The target is a CUB domain of rat neuropilin-1, a cell-surface receptor involved in axon guidance and blood vessel growth. The site lies mainly on beta strands, with neighboring loops, and mixes nonpolar and charged side chains. The binder is a nanobody of 126 residues.

Target sequence: CGGTIKIENPGYLTSPGYPHSYHPSEKCEWLIQAPEPYQRIMINFNPHFDLEDRDCKYDYVEVIDGENEGGRLWGKFCGKIAPSPVVSSGPFLFIKFVSDYETHGAGFSIRYEIF

Starting binder: DVQLVESGGGLVQAGGSLRVSCAASGRTLDDYLTGWFRQAPGKEREFVAAIDGSDDSTYYADSVKGRFTISRDSAKNTVYLQMNSLKPEDTAVYYCAAVRVSYDDDTGRKYNDLYWGQGTQVTVSS

Predicted starting complex, target first:
Amino acid sequence: CGGTIKIENPGYLTSPGYPHSYHPSEKCEWLIQAPEPYQRIMINFNPHFDLEDRDCKYDYVEVIDGENEGGRLWGKFCGKIAPSPVVSSGPFLFIKFVSDYETHGAGFSIRYEIF
Amino acid sequence: DVQLVESGGGLVQAGGSLRVSCAASGRTLDDYLTGWFRQAPGKEREFVAAIDGSDDSTYYADSVKGRFTISRDSAKNTVYLQMNSLKPEDTAVYYCAAVRVSYDDDTGRKYNDLYWGQGTQVTVSS
């Protein structure tokens, strides 16, 4: 799981196993990159979203504005309510998914596109 | 907080022109990146064009470059999409969206003020 996604067309990324139970002990990192530096990235979460909610300490998806973990945080998400859409401030979004040894839930699916 | 209302859609013959408008109320679009998206039947939504309210920079999808022009009138708080040399492939519902990146002082996190209109139908006949 993870890797660099250079957007040319709208696409999807998911927690491993989505929409069936997400895999335990995962650490997935995606860099989503727009083709041109003036472009922005929009992501939308599928409403079928479920990461075990323990204050997002163990199972979470994290959205960061920038090329890596050092960027500015958009949000760290868990629970059953899909996050609101995100539009990046530049041509990068960094997505991190972490799961613990014990997992329950469908996980998540993100649709990415140029804005 | 911001309401977007599209208008100006309709039926036009191939080769023709049409201008659609996105009128905003509640807040000025001067701080927003405002864009047009379209969705044809059975297809996923796609980006068409955007204009940055802060500096009037414009951006276009390759499929519409040279045919479509985005502009805005800050006095009317309205963004326009002038569509020339229309093709049947341009048939779609056209949606206006406006976004501003904000910063939450309490959490230190970024968030969006993102708004969508209801859409306006453009139909291009051969």

Numbering runs sequentially along each chain and follows no antibody scheme. The binder's framework meets target Met42, Arg111, Glu113 and Phe115, while its CDR3 loop extends to target Arg72, Trp74 and Val87. All structures and binding outcomes here are computed, not measured. Each step makes one change to the current lead, the best design so far.

## Step 1: N112L

Binder Asn112, in CDR3, rests against target Trp74, Val86 and Val87 and hydrogen-bonds to the Val87 backbone. N112L is modeled here, and it appears to impair binding severely. No reliable pose emerges, but leucine's side chain cannot form that hydrogen bond, which may be the cost.

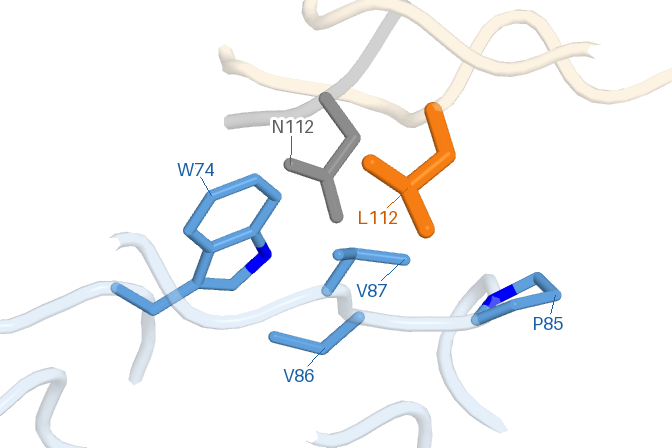
N112L beside target Trp74, Val86 and Val87, with the old side chain gray, the new one orange and target residues blue. In every panel, a dashed line is a polar contact in that particular model; the text follows the consensus of the predictions, so the two can differ.

## Step 2: L114I

Binder Leu114, also in CDR3, lies against target Pro85. Carrying L114I, the binder is predicted to bind far worse than the current lead. Isoleucine touches target Met42, Pro85 and Val87, while binder Val101 loses target Trp74. Branching at the beta carbon, next to the backbone, may unsettle the loop despite the added contacts.

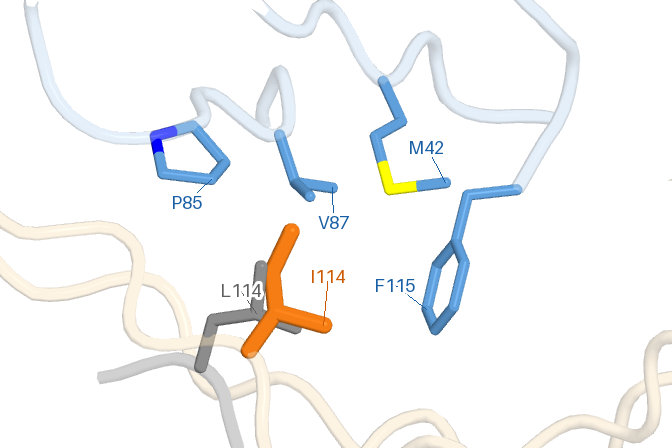
L114I with target Met42, Pro85, Val87 and Phe115.

## Step 3: L114R

Arginine now replaces the same binder leucine beside target Pro85. With this change, the binder is expected to bind much less strongly. The complex cannot be placed with confidence, though a long, charged side chain plausibly suits this nonpolar patch poorly.

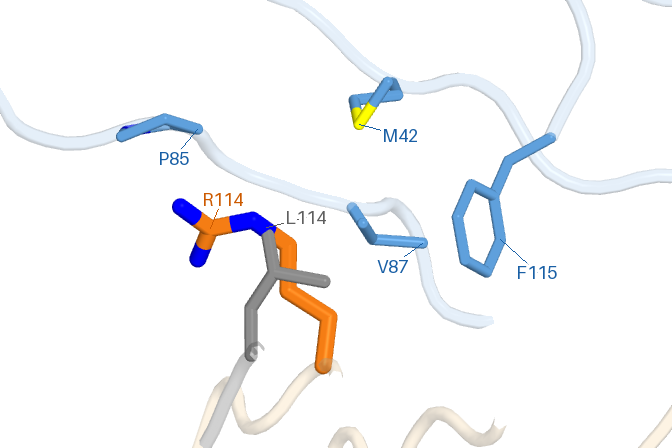
L114R with target Met42, Pro85, Val87 and Phe115.

## Step 4: Y111S

Binder Tyr111, in CDR3, only grazes target Trp74. Y111S may make the binder weaker than the current lead, according to the prediction. Serine grazes the same residue, so the contacts do not explain the loss.

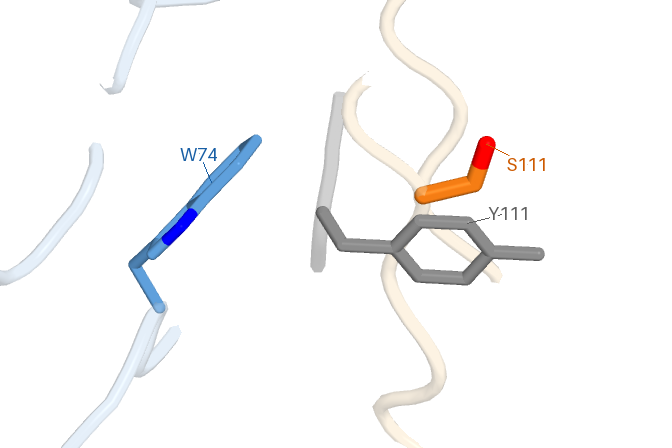
Y111S near target Trp74.

## Step 5: Y103R

Binder Tyr103, in CDR3, leans on target Arg72. The Y103R variant's predicted affinity sinks below that of the current lead. Arginine finds no lasting partner, and binder Lys110 also stops packing against target Arg72. Repulsion between positive charges is a likely contributor.

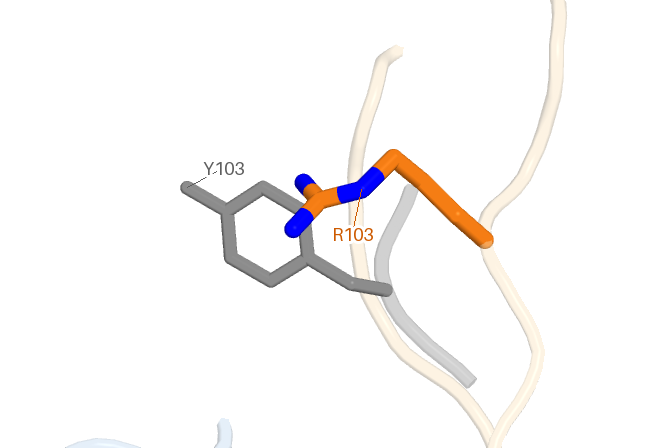
Y103R, with the old binder overlaid on the new pose and no target residue close enough to draw.

## Step 6: R109F

Binder Arg109, in CDR3, contacts target Leu73. When R109F is modeled, binding appears about unchanged, and the current lead stays. Phenylalanine merely brushes target Leu73, Trp74 and Gly75, suggesting that the charge is dispensable and that the ring finds no pocket.

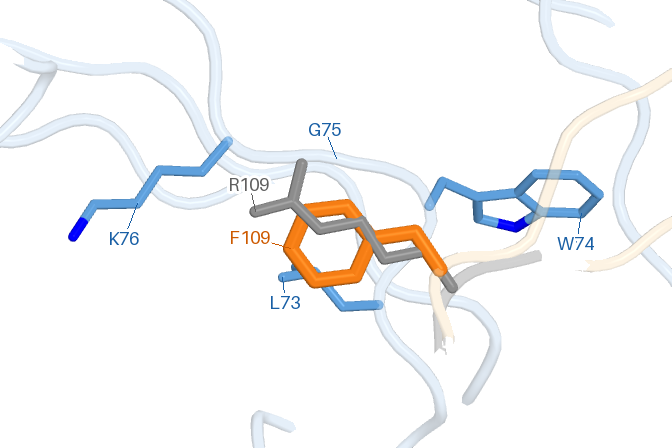
R109F with target Leu73, Trp74, Gly75 and Lys76.

## Step 7: A97F

Binder Ala97, at the base of CDR3, sits against target Phe115. Carrying A97F, the binder is computed to bind far worse than the current lead. There is no dependable pose to inspect, but a space that fits a methyl group probably cannot take a ring.

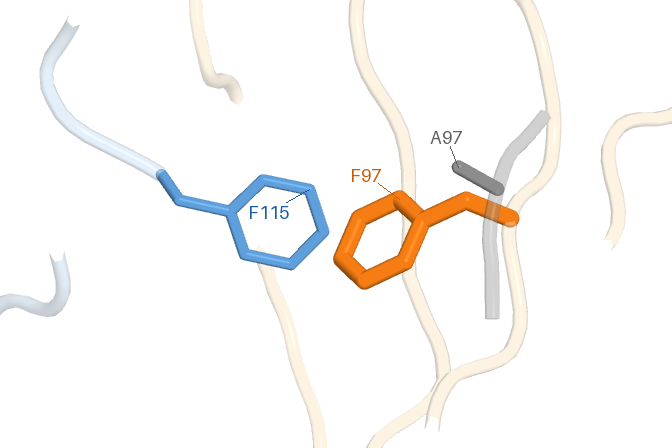
A97F beside target Phe115.

## Step 8: Y111F

This change removes the hydroxyl from binder Tyr111, which lightly touches target Trp74. So changed, the binder is expected to bind less strongly. The light contact persists and offers no explanation. Since serine also falls short, the whole tyrosine may help shape the loop.

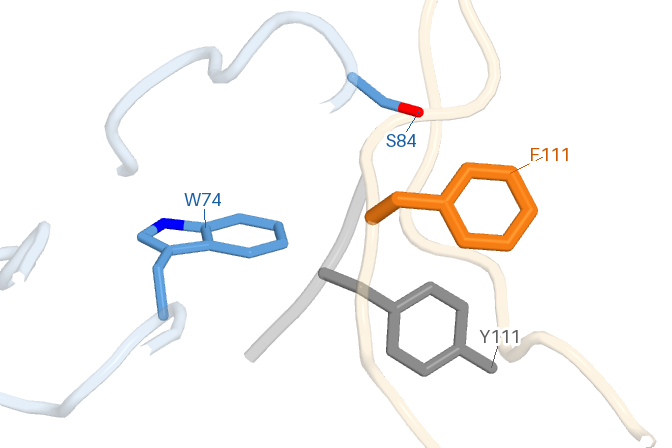
Y111F with target Trp74 and Ser84.

## Step 9: G108S

Binder Gly108, in CDR3, scarcely reaches target Arg72. G108S is predicted to make the binder stronger than the current lead, and it is carried forward.

Serine itself makes no stable contact with the target, but its neighbors shift. Binder Tyr103 gains packing and a hydrogen bond with target Asp65, binder Val101 trades target Trp74 for Val87, and binder Lys110 stops packing against target Arg72. Serine is less flexible than glycine, so it may act indirectly by favoring a useful loop shape.

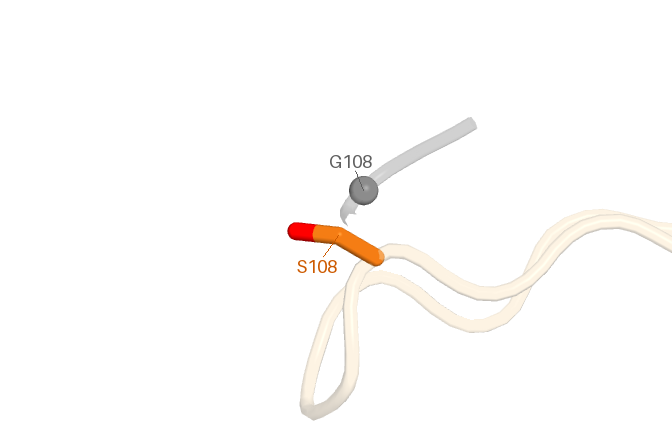
G108S, with no target residue close enough to draw.

## Step 10: L114V

In the new lead, binder Leu114 still rests on target Pro85. The L114V variant's computed affinity falls far below the lead's. Valine touches target Met42 instead, binder Tyr103 loses its packing against target Asp65, and binder Asp105 loses a salt bridge to target Arg72. Valine is beta-branched like isoleucine, which suggests that this position needs leucine's shape as well as its nonpolar character.

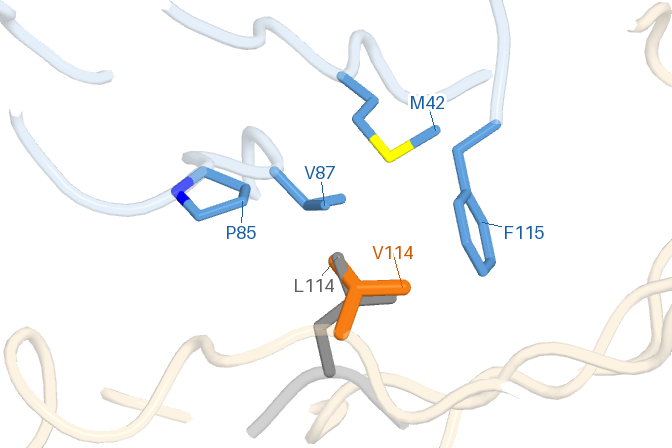
L114V with target Met42, Pro85, Val87 and Phe115.

## Step 11: K110L

In the current lead, binder Lys110 of CDR3 lies against target Trp74 and hydrogen-bonds to its backbone. K110L is modeled here and appears to enhance binding, so it joins G108S in the lead.

Leucine nestles against target Asp65, Arg72 and Trp74, and its backbone hydrogen-bonds to that of target Leu73. Binder Val101 moves from target Val87 to Trp74 and Ser89, while binder Tyr103 lets go of target Asp65. The likely benefit is good packing without a positive charge near target Arg72.

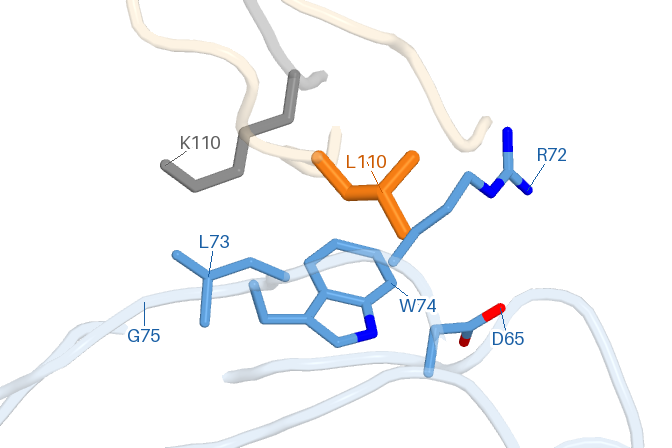
K110L with target Asp65, Arg72, Leu73 and Trp74.

## Step 12: L110D

Aspartate replaces binder Leu110, which contacts target Asp65, Arg72 and Trp74 and the Leu73 backbone. Carrying L110D, the binder is predicted to bind far worse than the current lead. Aspartate forms a salt bridge with target Arg72 but gives up the packing and the backbone bond. One ion pair seems a poor exchange for them.

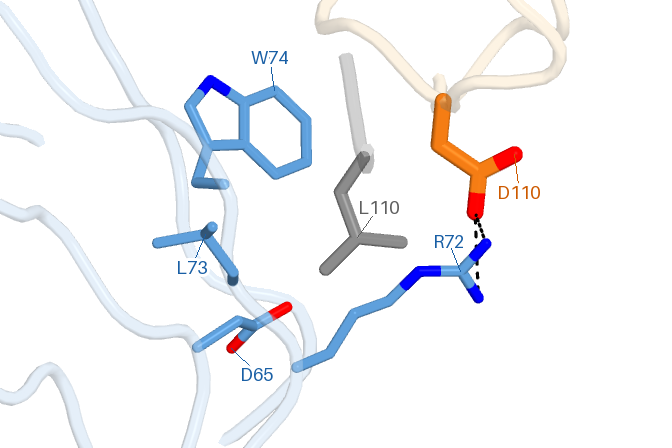
L110D with target Asp65, Arg72, Leu73 and Trp74.

## Step 13: N112F

Binder Asn112 now touches target Trp74 and Val87, keeping its hydrogen bond to the Val87 backbone. If it becomes phenylalanine, the binder is expected to bind much less strongly. The ring meets target Trp74, Pro85 and Val86, but that hydrogen bond is gone, as is the backbone bond between binder Leu110 and target Leu73. Together with N112L, this points to asparagine as a polar anchor for the loop.

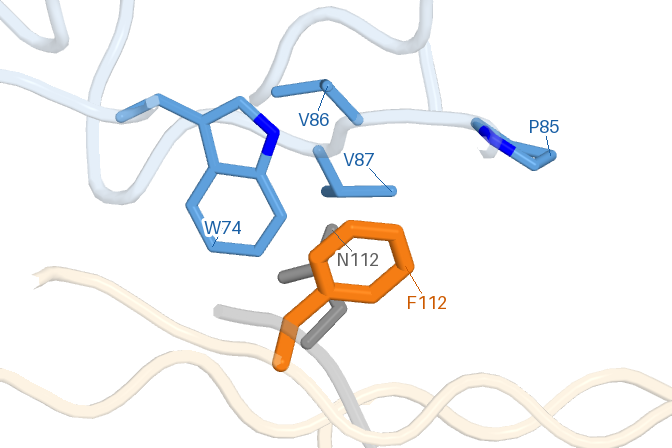
N112F with target Trp74, Pro85, Val86 and Val87.

## Step 14: L110I

Binder Leu110, set against target Asp65, Arg72 and Trp74, is swapped for its isomer. By prediction, L110I leaves the binder weaker than the current lead. Isoleucine keeps the same contacts, including the backbone bond. Binder Tyr103 gains target Arg72, but binder Val101 and Asn112 both lose target Trp74. Beta branching may displace these neighbors.

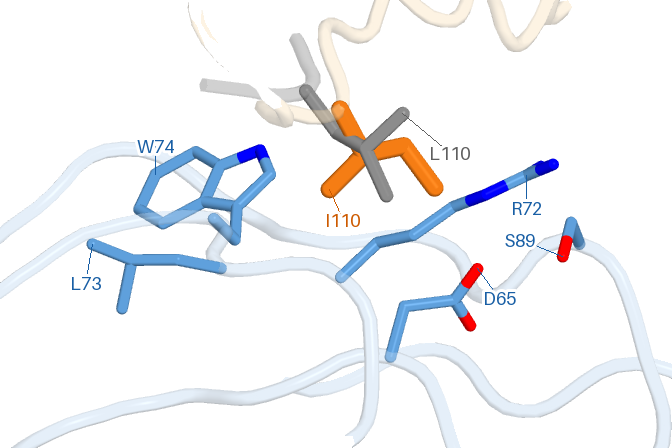
L110I with target Asp65, Arg72, Leu73 and Trp74.

## Step 15: L33W

Binder Leu33, in CDR1, touches target Arg40 and Phe115. The L33W variant's modeled affinity drops below that of the current lead. Tryptophan keeps only target Arg40, while binder Leu114 and Trp116 pick up target Phe115. In the framework, binder Phe37 loses target Met42, and binder Glu44 and Arg45 lose hydrogen bonds to target Tyr12 and Arg111, respectively. The bulky ring may tilt the nanobody.

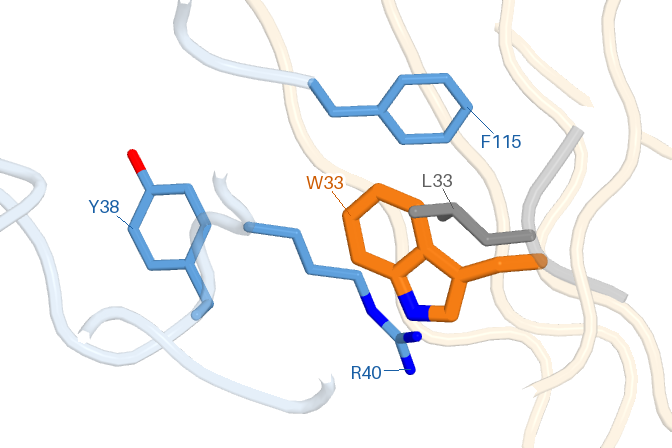
L33W with target Tyr38, Arg40 and Phe115.

## Step 16: L110E

Glutamate takes the place of binder Leu110 against target Asp65, Arg72 and Trp74. As modeled, L110E appears to impair binding. Glutamate retains the packing and backbone bond and adds a salt bridge to target Arg72, but it brings negative charge close to target Asp65. That repulsion, plus the cost of shedding water from a charge, may outweigh the bridge. Its longer reach could explain why it fares less badly than aspartate.

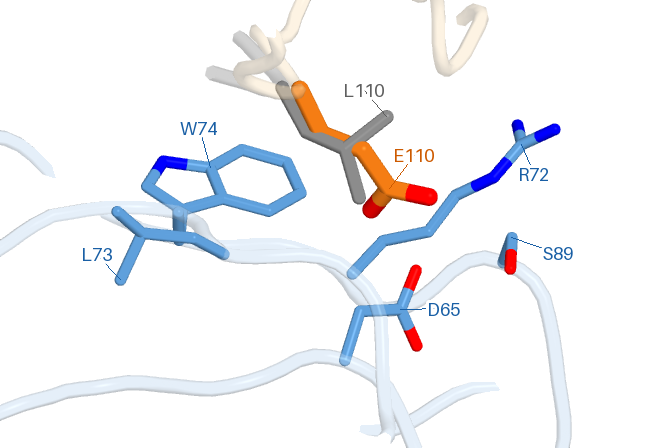
L110E with target Asp65, Arg72, Leu73 and Trp74.

## Step 17: L110Q

Glutamine now replaces binder Leu110 beside target Asp65, Arg72 and Trp74. The L110Q variant's predicted affinity stays about level with the current lead, so leucine remains. Glutamine hydrogen-bonds to target Asp65, lies against target Arg72, Leu73 and Trp74, and keeps the backbone bond. Binder Tyr59, in CDR2, also gains contacts with target Gln39, Arg40 and Ile114. Like leucine, glutamine is neutral and unbranched at the beta carbon, which may matter more here than being nonpolar.

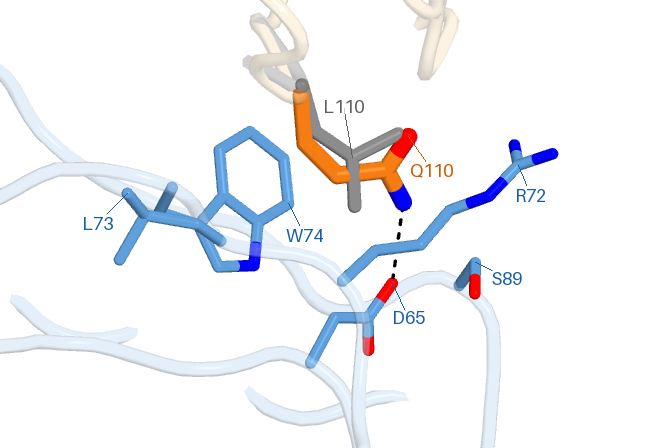
L110Q with target Asp65, Arg72, Leu73 and Trp74.

## The resulting design

The best design carries G108S and K110L. It is predicted to bind far better than the starting binder, and its interface is modeled with confidence.

Final binder: DVQLVESGGGLVQAGGSLRVSCAASGRTLDDYLTGWFRQAPGKEREFVAAIDGSDDSTYYADSVKGRFTISRDSAKNTVYLQMNSLKPEDTAVYYCAAVRVSYDDDTSRLYNDLYWGQGTQVTVSS

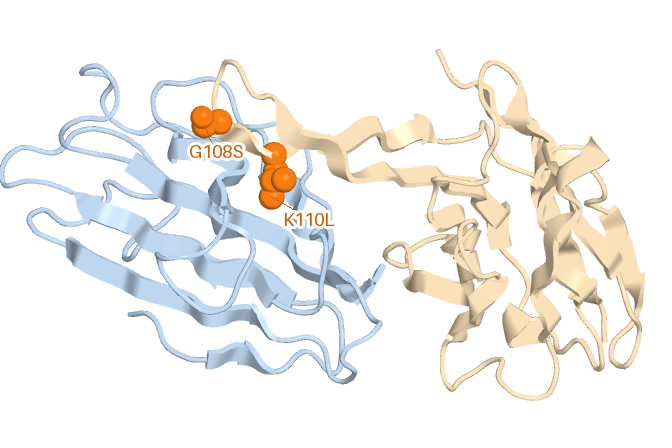
The final complex, with the target pale blue, the binder pale orange and the side chains from G108S and K110L as orange spheres.

## What this target wants

The predictions favor a close nonpolar fit around target Phe115, supplied by binder Leu33, Phe37, Phe47, Ala97 and Val99, with binder Phe37 and Trp116 covering target Met42. Binder Glu44 and Arg45 add salt bridges to target Arg111 and Glu113. Of these binder positions only 33 and 97 are varied, and both disfavor the larger aromatic residue tried.

In the binder's CDR3, the predictions favor asparagine at 112 to bond with the target Val87 backbone, and leucine at 114 against target Pro85. Binder position 110, lying between opposite charges, does best with neutral leucine or glutamine that packs against target Trp74 and preserves the backbone bond to target Leu73. Serine is preferred to glycine at binder position 108, tyrosine is worth keeping at 103 and 111, and 109 accepts arginine or phenylalanine.

The modeled results argue against charge at binder positions 110 and 114, beta branching at either, arginine at 103 and nonpolar replacements at 112. They also caution against judging a change by its own new contacts, since those can come with losses elsewhere in the interface.